The target is TFB5, a small subunit of the general transcription and DNA repair factor IIH, here from the PX clade. The binder is an antibody Fv.

Target sequence: MSNVRTSRKGVLITCDVPTKQFILHLNSKQAQGFIINDLDETHLFVEASAVHEIREQLERLQEMNVYVRQA

Starting binder: VH: EVQLVESGGGLVQPGGSLRLSCAASGFPVKYAYMHWVRQAPGKGLEWVAYILAAVSDISYADSVKGRFTISADTSKNTAYLQMNSLRAEDTAVYYCAREPVEVPINKSDDADYGFDYWGQGTLVTVSS VL: DIQMTQSPSSLSASVGDRVTITCRASQSISNELAWYQQKPGKAPKLLIYSASSLQSGVPSRFSGSRSGTDFTLTISSLQPEDFATYYCQQGYSDSYTFGQGTKVEIK

Predicted structure:
Amino acid sequence: MSNVRTSRKGVLITCDVPTKQFILHLNSKQAQGFIINDLDETHLFVEASAVHEIREQLERLQEMNVYVRQA
Amino acid sequence: EVQLVESGGGLVQPGGSLRLSCAASGFPVKYAYMHWVRQAPGKGLEWVAYILAAVSDISYADSVKGRFTISADTSKNTAYLQMNSLRAEDTAVYYCAREPVEVPINKSDDADYGFDYWGQGTLVTVSS
Amino acid sequence: DIQMTQSPSSLSASVGDRVTITCRASQSISNELAWYQQKPGKAPKLLIYSASSLQSGVPSRFSGSRSGTDFTLTISSLQPEDFATYYCQQGYSDSYTFGQGTKVEIK
Repeated sequence: MSNVRTSRKGVLITCDVPTKQFILHLNSKQAQGFIINDLDETHLFVEASAVHEIREQLERLQEMNVYVRQA
Repeated sequence: EVQLVESGGGLVQPGGSLRLSCAASGFPVKYAYMHWVRQAPGKGLEWVAYILAAVSDISYADSVKGRFTISADTSKNTAYLQMNSLRAEDTAVYYCAREPVEVPINKSDDADYGFDYWGQGTLVTVSS
Repeated sequence: DIQMTQSPSSLSASVGDRVTITCRASQSISNELAWYQQKPGKAPKLLIYSASSLQSGVPSRFSGSRSGTDFTLTISSLQPEDFATYYCQQGYSDSYTFGQGTKVEIK
């Protein structure tokens, strides 16, 4: 029997490739990841509770653009 | 514009099978929760099953588990309900409905829940 | 399964009346409750999502509220087109459930 979810909290994020790579990076920095499924180059299925933090970090990334380009 | 059109209903004997289709337009079925909801004559609404094809997330009501199979063909933008081992209590109008799942990453809106678009329904009658 | 107990099962009201319908969940479902209107021979129509958010195109006389596991749909001034059956529905679990419905009839 596969795991059955009793509470559905996932949402679909559609974004460009660089944005997706940044979100994957954010996920890797957490002990408990928030990505439920990595679907394709422009789609992620994530915990709904993570959306606010993802938005905040994307805004901060735009303010630190030079740093990200050197990575 | 979003539209959902069910088809495949009809009269069937107990123990028989039918396949319902829900043809969608105006949005990709792959990236939405697609639901089947049924309503027996003179009765209330009963949720049957959902599929989110993008992640193969499927769930069934206990009353149909093991007899019904929900699926989607994303290339035809169509969801299906395969109904096997039909019983008299499965007699109902079957609706398909959409539940949105997408949240824009560049906006402050939270995910909206609820079945915002429904088809017209297709009648399934299970009778000797 | 999460049981949704809806009351009353029917009511009679006149145009202009304030109408209140309640729905109780058998456990906490957060705000994950929707309200639907259904007229005879038609598919249900979403009125309220997330307990209190008004769906686009729905008149402002409809409102929803939550107190713990008790949810309320209110029609502030009943109109002729509001005579219908109303259903609540929880979307908290992956096994969705509807209330049994409330029929609002003309007095």

The site comprises strands and a neighboring helix. At the outset, CDR-H3 pairs backbone to backbone with target Leu12 and reaches Arg55 on the helix, while CDR-H2 rests on target Phe45. Below, binder residues are labeled VH or VL and numbered sequentially along each chain; unlabeled residues belong to the target. Every structure and binding outcome described here is computed rather than measured.

Against this target, VH Leu52 to Ile leaves predicted binding about unchanged. The leucine lies against Phe45, but the mutant has no reliable pose, so the effect of moving the side-chain branch cannot be seen. The parent sequence stands.

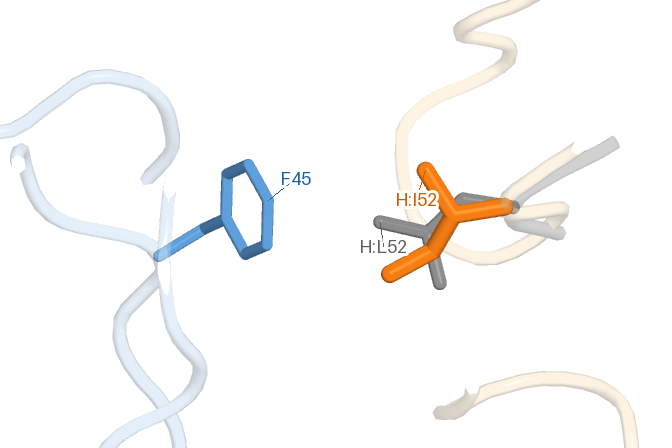
VH Leu52 to Ile beside target Phe45, with the old side chain gray, the new one orange and target residues blue. Here and below, any dashes link polar atoms that lie close in one sampled model; only those that persist from model to model count as bonds in the text.

Together, VH Tyr31 to Val and VL Gly91 to Ser seem neutral for modelled binding. The tyrosine, in CDR-H1, covers Leu12 and His43, while the glycine, in CDR-L3, has no consistent partner. This mutant's pose is also uncertain, and neither mutation is kept.

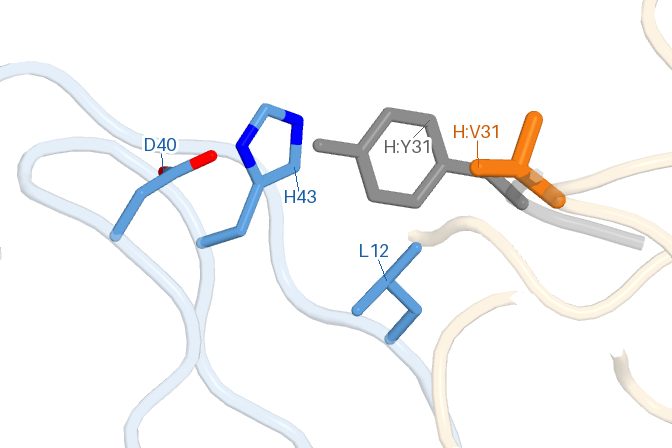
VH Tyr31 to Val with target Leu12, Asp40 and His43.

The binder is next altered by VH Val55 to Arg, and its predicted grip tightens. In CDR-H2, valine offers only nonpolar contact with Asn37, Leu39 and Phe45. Arginine still leans on Phe45 and hydrogen-bonds to Asn37, suggesting that a long stem with a polar tip suits this mixed surface. The mutant becomes the parent sequence.

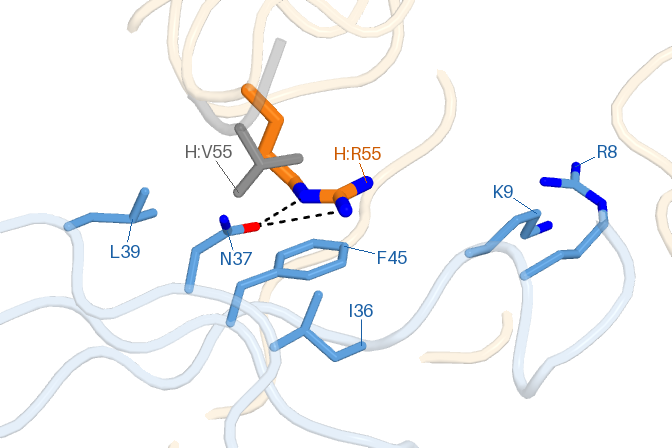
VH Val55 to Arg among target residues including Asn37, Leu39 and Phe45.

After VL Ser93 to Tyr, computed binding deteriorates. The serine grazes Arg5, and the much larger ring only brushes Ser7 and Lys9. Elsewhere, VH Tyr31 loses a hydrogen bond to Asp40, so the added bulk may shift the pose for little return. The serine stays.

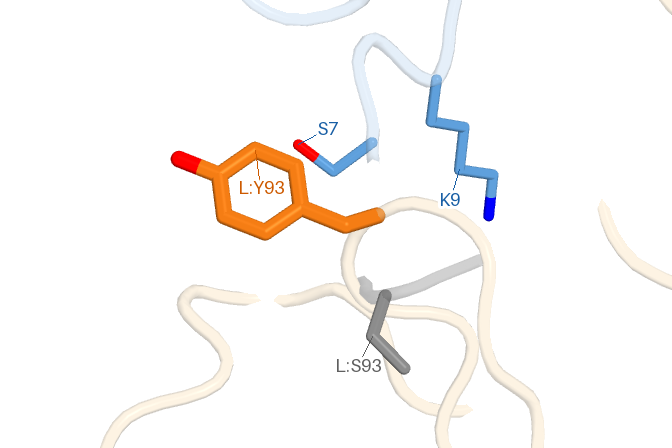
VL Ser93 to Tyr near target Ser7 and Lys9, with the old binder superposed on the new pose.

With VH Leu52 to Phe, VH Lys107 to Gly and VL Glu32 to Tyr, the binder is predicted to grip better. VH Phe52 keeps the contact with Phe45, now between aromatic rings, and VH Gly107 preserves a backbone hydrogen bond to Arg55, which needs no side chain. In CDR-L1, VL Tyr32 trades a salt bridge with Lys9 for packing against it. VH Ala111 also settles on Val11, while VH Val101 leaves Phe45. The credit cannot be divided, and all three mutations are carried forward.

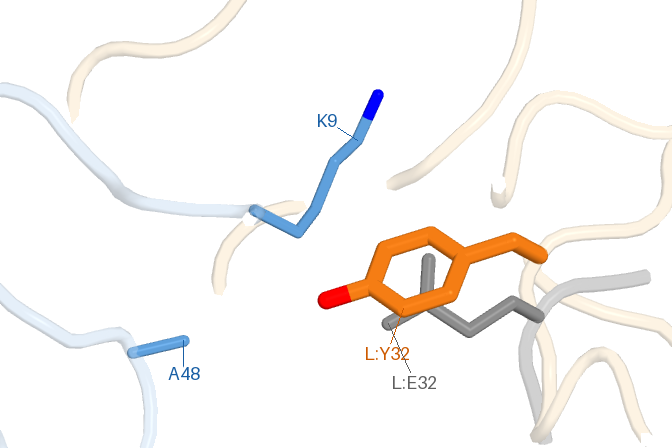
VL Glu32 to Tyr with target Lys9 and Ala48.

Following VH Asp109 to Glu and VL Gly91 to Asn, the binder is expected to bind more tightly. Both positions keep their backbone hydrogen bonds, to Arg55 and Lys9 respectively, so the gain may be indirect. VH Val103 now reaches Val51, and VH Tyr113 lies against Lys9 and bonds to the Gly10 backbone. These contacts apparently outweigh the loss of the VH Glu99 salt bridge to Lys9 and of some packing on Val11 and Leu12. Both mutations enter the parent sequence.

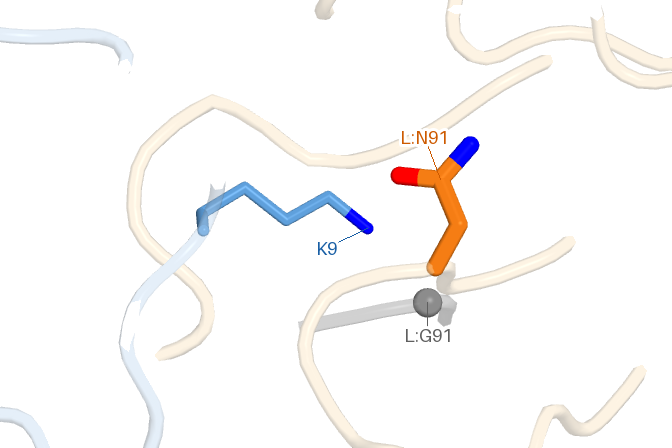
VL Gly91 to Asn beside target Lys9.

Combining VH Arg55 to Val, VH Gly107 to Gln and VL Asn91 to Met makes for a far worse binder in the prediction. The valine touches Phase45's ring position much as arginine does but cannot hydrogen-bond to Asn37, undoing an earlier gain. The glutamine retains the backbone bond to Arg55, whereas the methionine gives up the one to Lys9. Packing on His43 and Val51 also lapses, and the return of the VH Glu99 salt bridge does not compensate. All three mutations are dropped.

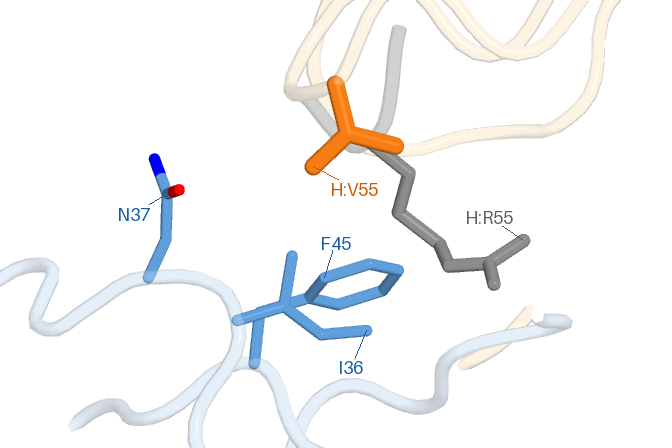
VH Arg55 to Val near target Ile36, Asn37 and Phe45, with the old binder superposed on the new pose.

On its own, VL Tyr92 to Asn appears neutral for predicted binding. The tyrosine only skims Arg5, Ser7 and Lys9, and the asparagine skims Lys9, so there is probably little to lose. The parent sequence is retained.

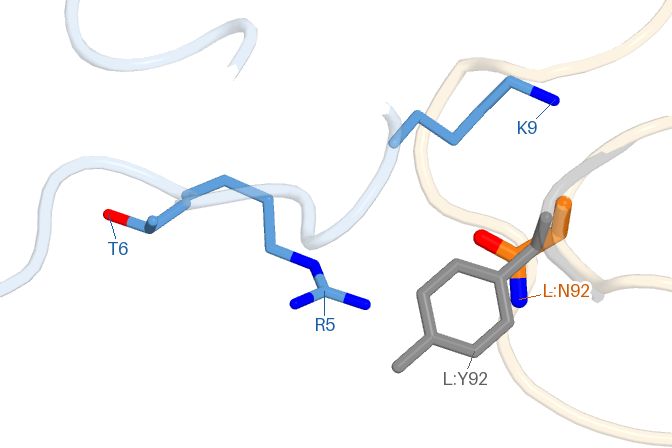
VL Tyr92 to Asn with target Arg5, Thr6 and Lys9.

When the binder receives VH Phe52 to Met and VH Glu102 to Tyr, its modelled grip loosens. The flexible methionine fails to hold Phe45. The tyrosine still lies on Leu12 but lacks the glutamate's hydrogen bond to Thr14. Either loss could be responsible, despite a backbone bond gained between VH Ile105 and Arg55. Neither mutation is adopted.

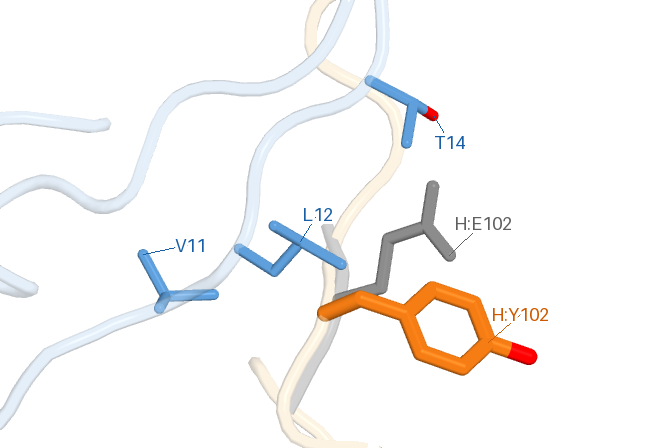
VH Glu102 to Tyr with target Val11, Leu12 and Thr14.

After VH Tyr31 to Lys and VH Val103 to Ile, computed binding improves on the parent sequence. The lysine gives up a hydrogen bond to Asp40 but forms one to His43, and packs against both His43 and Leu12. The isoleucine, one carbon larger than valine, adds Ile13 to its contacts with Val11 and Val51. Backbone pairing extends from Leu12 to Thr14, joined by VH Ile105, which also meets Cys15, and VH Glu102 gains a bond to His43. CDR-H3 seems to sit more snugly along the strand, though neither mutation is tested alone. Both are kept.

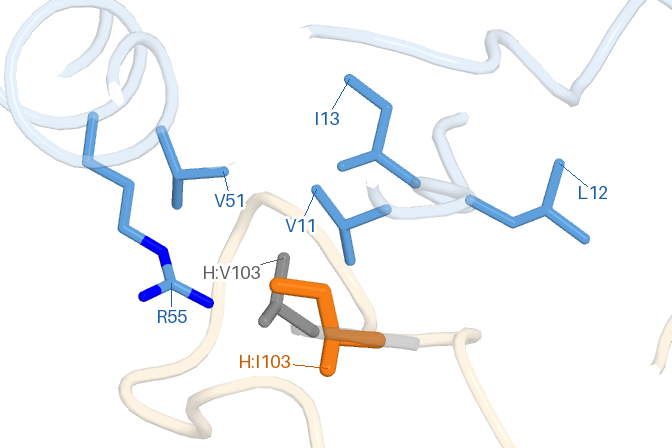
VH Val103 to Ile among target Val11, Leu12, Ile13, Val51 and Arg55.

With VL Tyr92 to Asn in this new background, the binder is predicted to grip about the same. The tyrosine now has no persistent contact, and the asparagine merely brushes Ser7 and Lys9, as befits a peripheral position. The tyrosine stays.

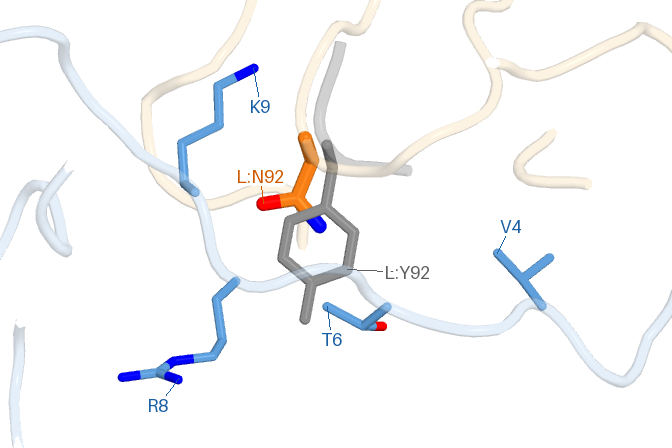
VL Tyr92 to Asn near target Val4, Thr6, Arg8 and Lys9.

Following VH Ser108 to Pro and VH Ala111 to Pro, the binder is expected to bind less tightly. VH Pro108 grazes Arg55 as serine does, and VH Pro111 keeps the contact with Val11. The contacts offer no explanation, although proline's restricted backbone could strain CDR-H3. The mutant is set aside.

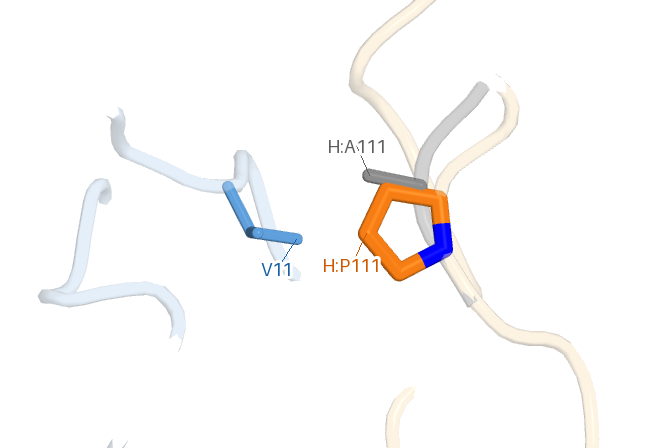
VH Ala111 to Pro beside target Val11.

The combination of VH Glu99 to Pro, VH Pro104 to Ile and VH Glu109 to Ala makes for a much worse predicted binder. In the parent sequence, VH Glu99 again forms a salt bridge with Lys9, and the other two residues bond to Arg55 through their backbones. The mutant has no dependable pose. Removing charges and relocating a proline may disorganize CDR-H3, but no single cause can be assigned, and none of the mutations is kept.

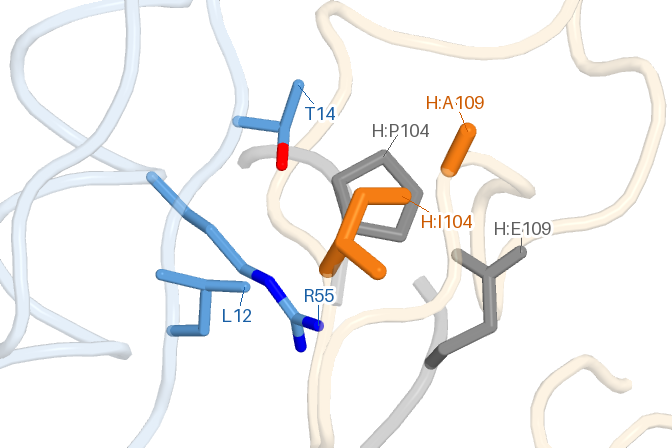
VH Pro104 to Ile and VH Glu109 to Ala with target Leu12, Thr14 and Arg55.

As a pair, VH Tyr33 to Phe and VH Gly107 to Tyr seem to hurt modelled binding severely. In CDR-H1, the phenylalanine makes fuller contact with Phe45 than the tyrosine does, and the backbone bond from VH position 107 to Arg55 survives. These contacts do not account for the decline. The parent sequence stands.

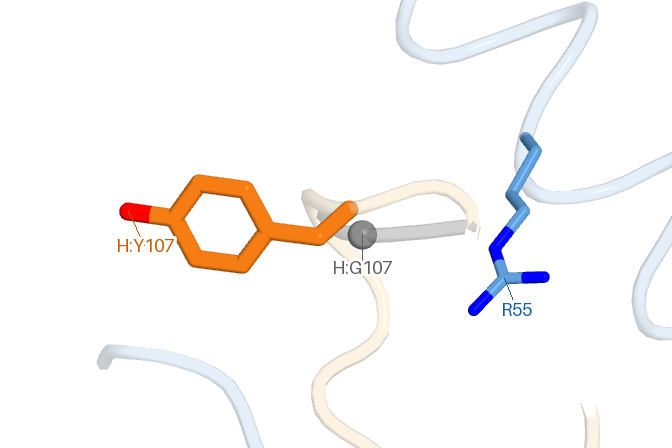
VH Gly107 to Tyr beside target Arg55.

The binder is then altered by VH Ala111 to Pro and VL Tyr92 to Asn, and its predicted grip stays much as it was. Proline rests on Val11 as alanine does, and the asparagine only skims Ser7 and Lys9. Neither is adopted, but this tolerance points to VH Pro108 as the liability in the earlier proline pair.

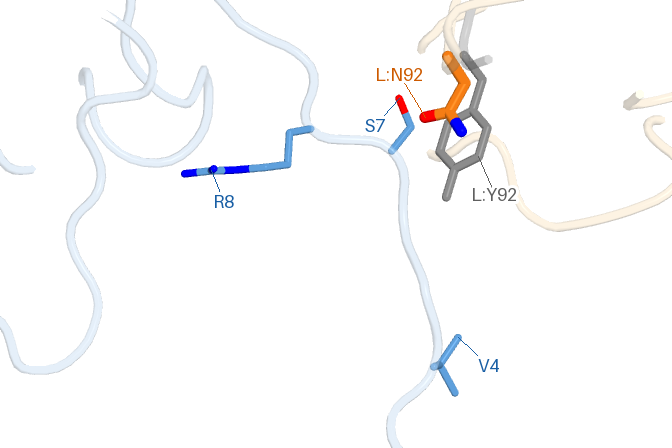
VL Tyr92 to Asn near target Val4, Ser7 and Arg8.

After VH Gly107 to Tyr and VL Ser93 to Glu, computed binding deteriorates sharply. The backbone bond to Arg55 again persists, and the glutamate only grazes Arg5. Every mutant that replaces VH Gly107 fares far worse, which suggests that the loop benefits from glycine's small size or flexibility, although other mutations always accompany the change. Both mutations are discarded.

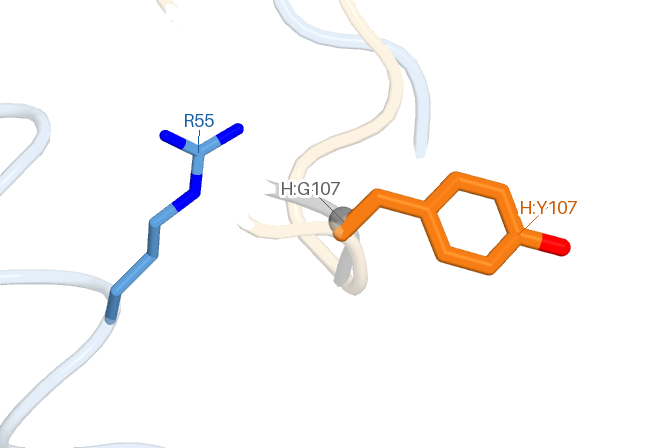
VH Gly107 to Tyr with target Arg55.

With VH Ser108 to Pro, VH Ala111 to Pro and VL Tyr92 to Asn, the binder is predicted to grip worse. Direct contacts at these positions hardly change, but VH Tyr113 loses its bond to the Gly10 backbone. Since the latter two mutations are neutral together, VH Pro108 is the likely cause, perhaps by constraining the loop. The parent sequence is unchanged.

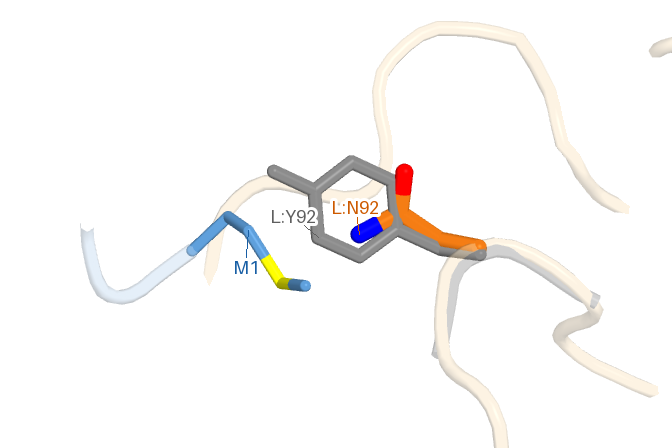
VL Tyr92 to Asn and target Met1, with the old binder superposed on the new pose.

The best design overall carries VH Lys31, Phe52, Arg55, Ile103, Gly107 and Glu109, with VL Tyr32 and Asn91. It is predicted to bind far better than the starting antibody, through a confidently modelled interface.

Final binder: VH: EVQLVESGGGLVQPGGSLRLSCAASGFPVKKAYMHWVRQAPGKGLEWVAYIFAARSDISYADSVKGRFTISADTSKNTAYLQMNSLRAEDTAVYYCAREPVEIPINGSEDADYGFDYWGQGTLVTVSS VL: DIQMTQSPSSLSASVGDRVTITCRASQSISNYLAWYQQKPGKAPKLLIYSASSLQSGVPSRFSGSRSGTDFTLTISSLQPEDFATYYCQQNYSDSYTFGQGTKVEIK

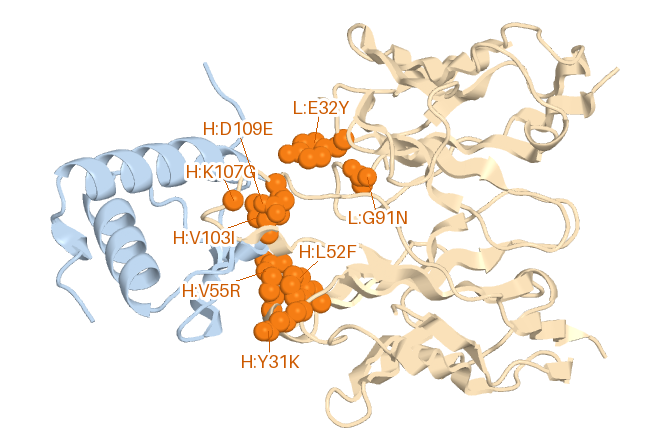
The final complex, with the target pale blue, the binder pale orange and side chains that differ from the start as orange spheres.

The predictions favor a CDR-H3 that pairs its backbone with Leu12 and Thr14 and presents branched hydrophobic side chains: VH Ile103 to Val11, Ile13 and Val51, and VH Ile105 to Ile13, Cys15 and the helix. Target Arg55 is held by backbone hydrogen bonds, best with glycine at VH 107. Around this core, they favor an aromatic ring at VH 52 for Phe45, arginine at VH 55 for Asn37, lysine at VH 31 and glutamate at VH 102 for His43, and VH Glu99 and VH Tyr113 for Lys9, though many of these preferences are seen only in combination. VL 92 appears to matter little. The predictions disfavor bulk at VH 107, proline at VH 108, tyrosine at VL 93, and changes that give up the hydrogen bonds to Asn37 or Thr14.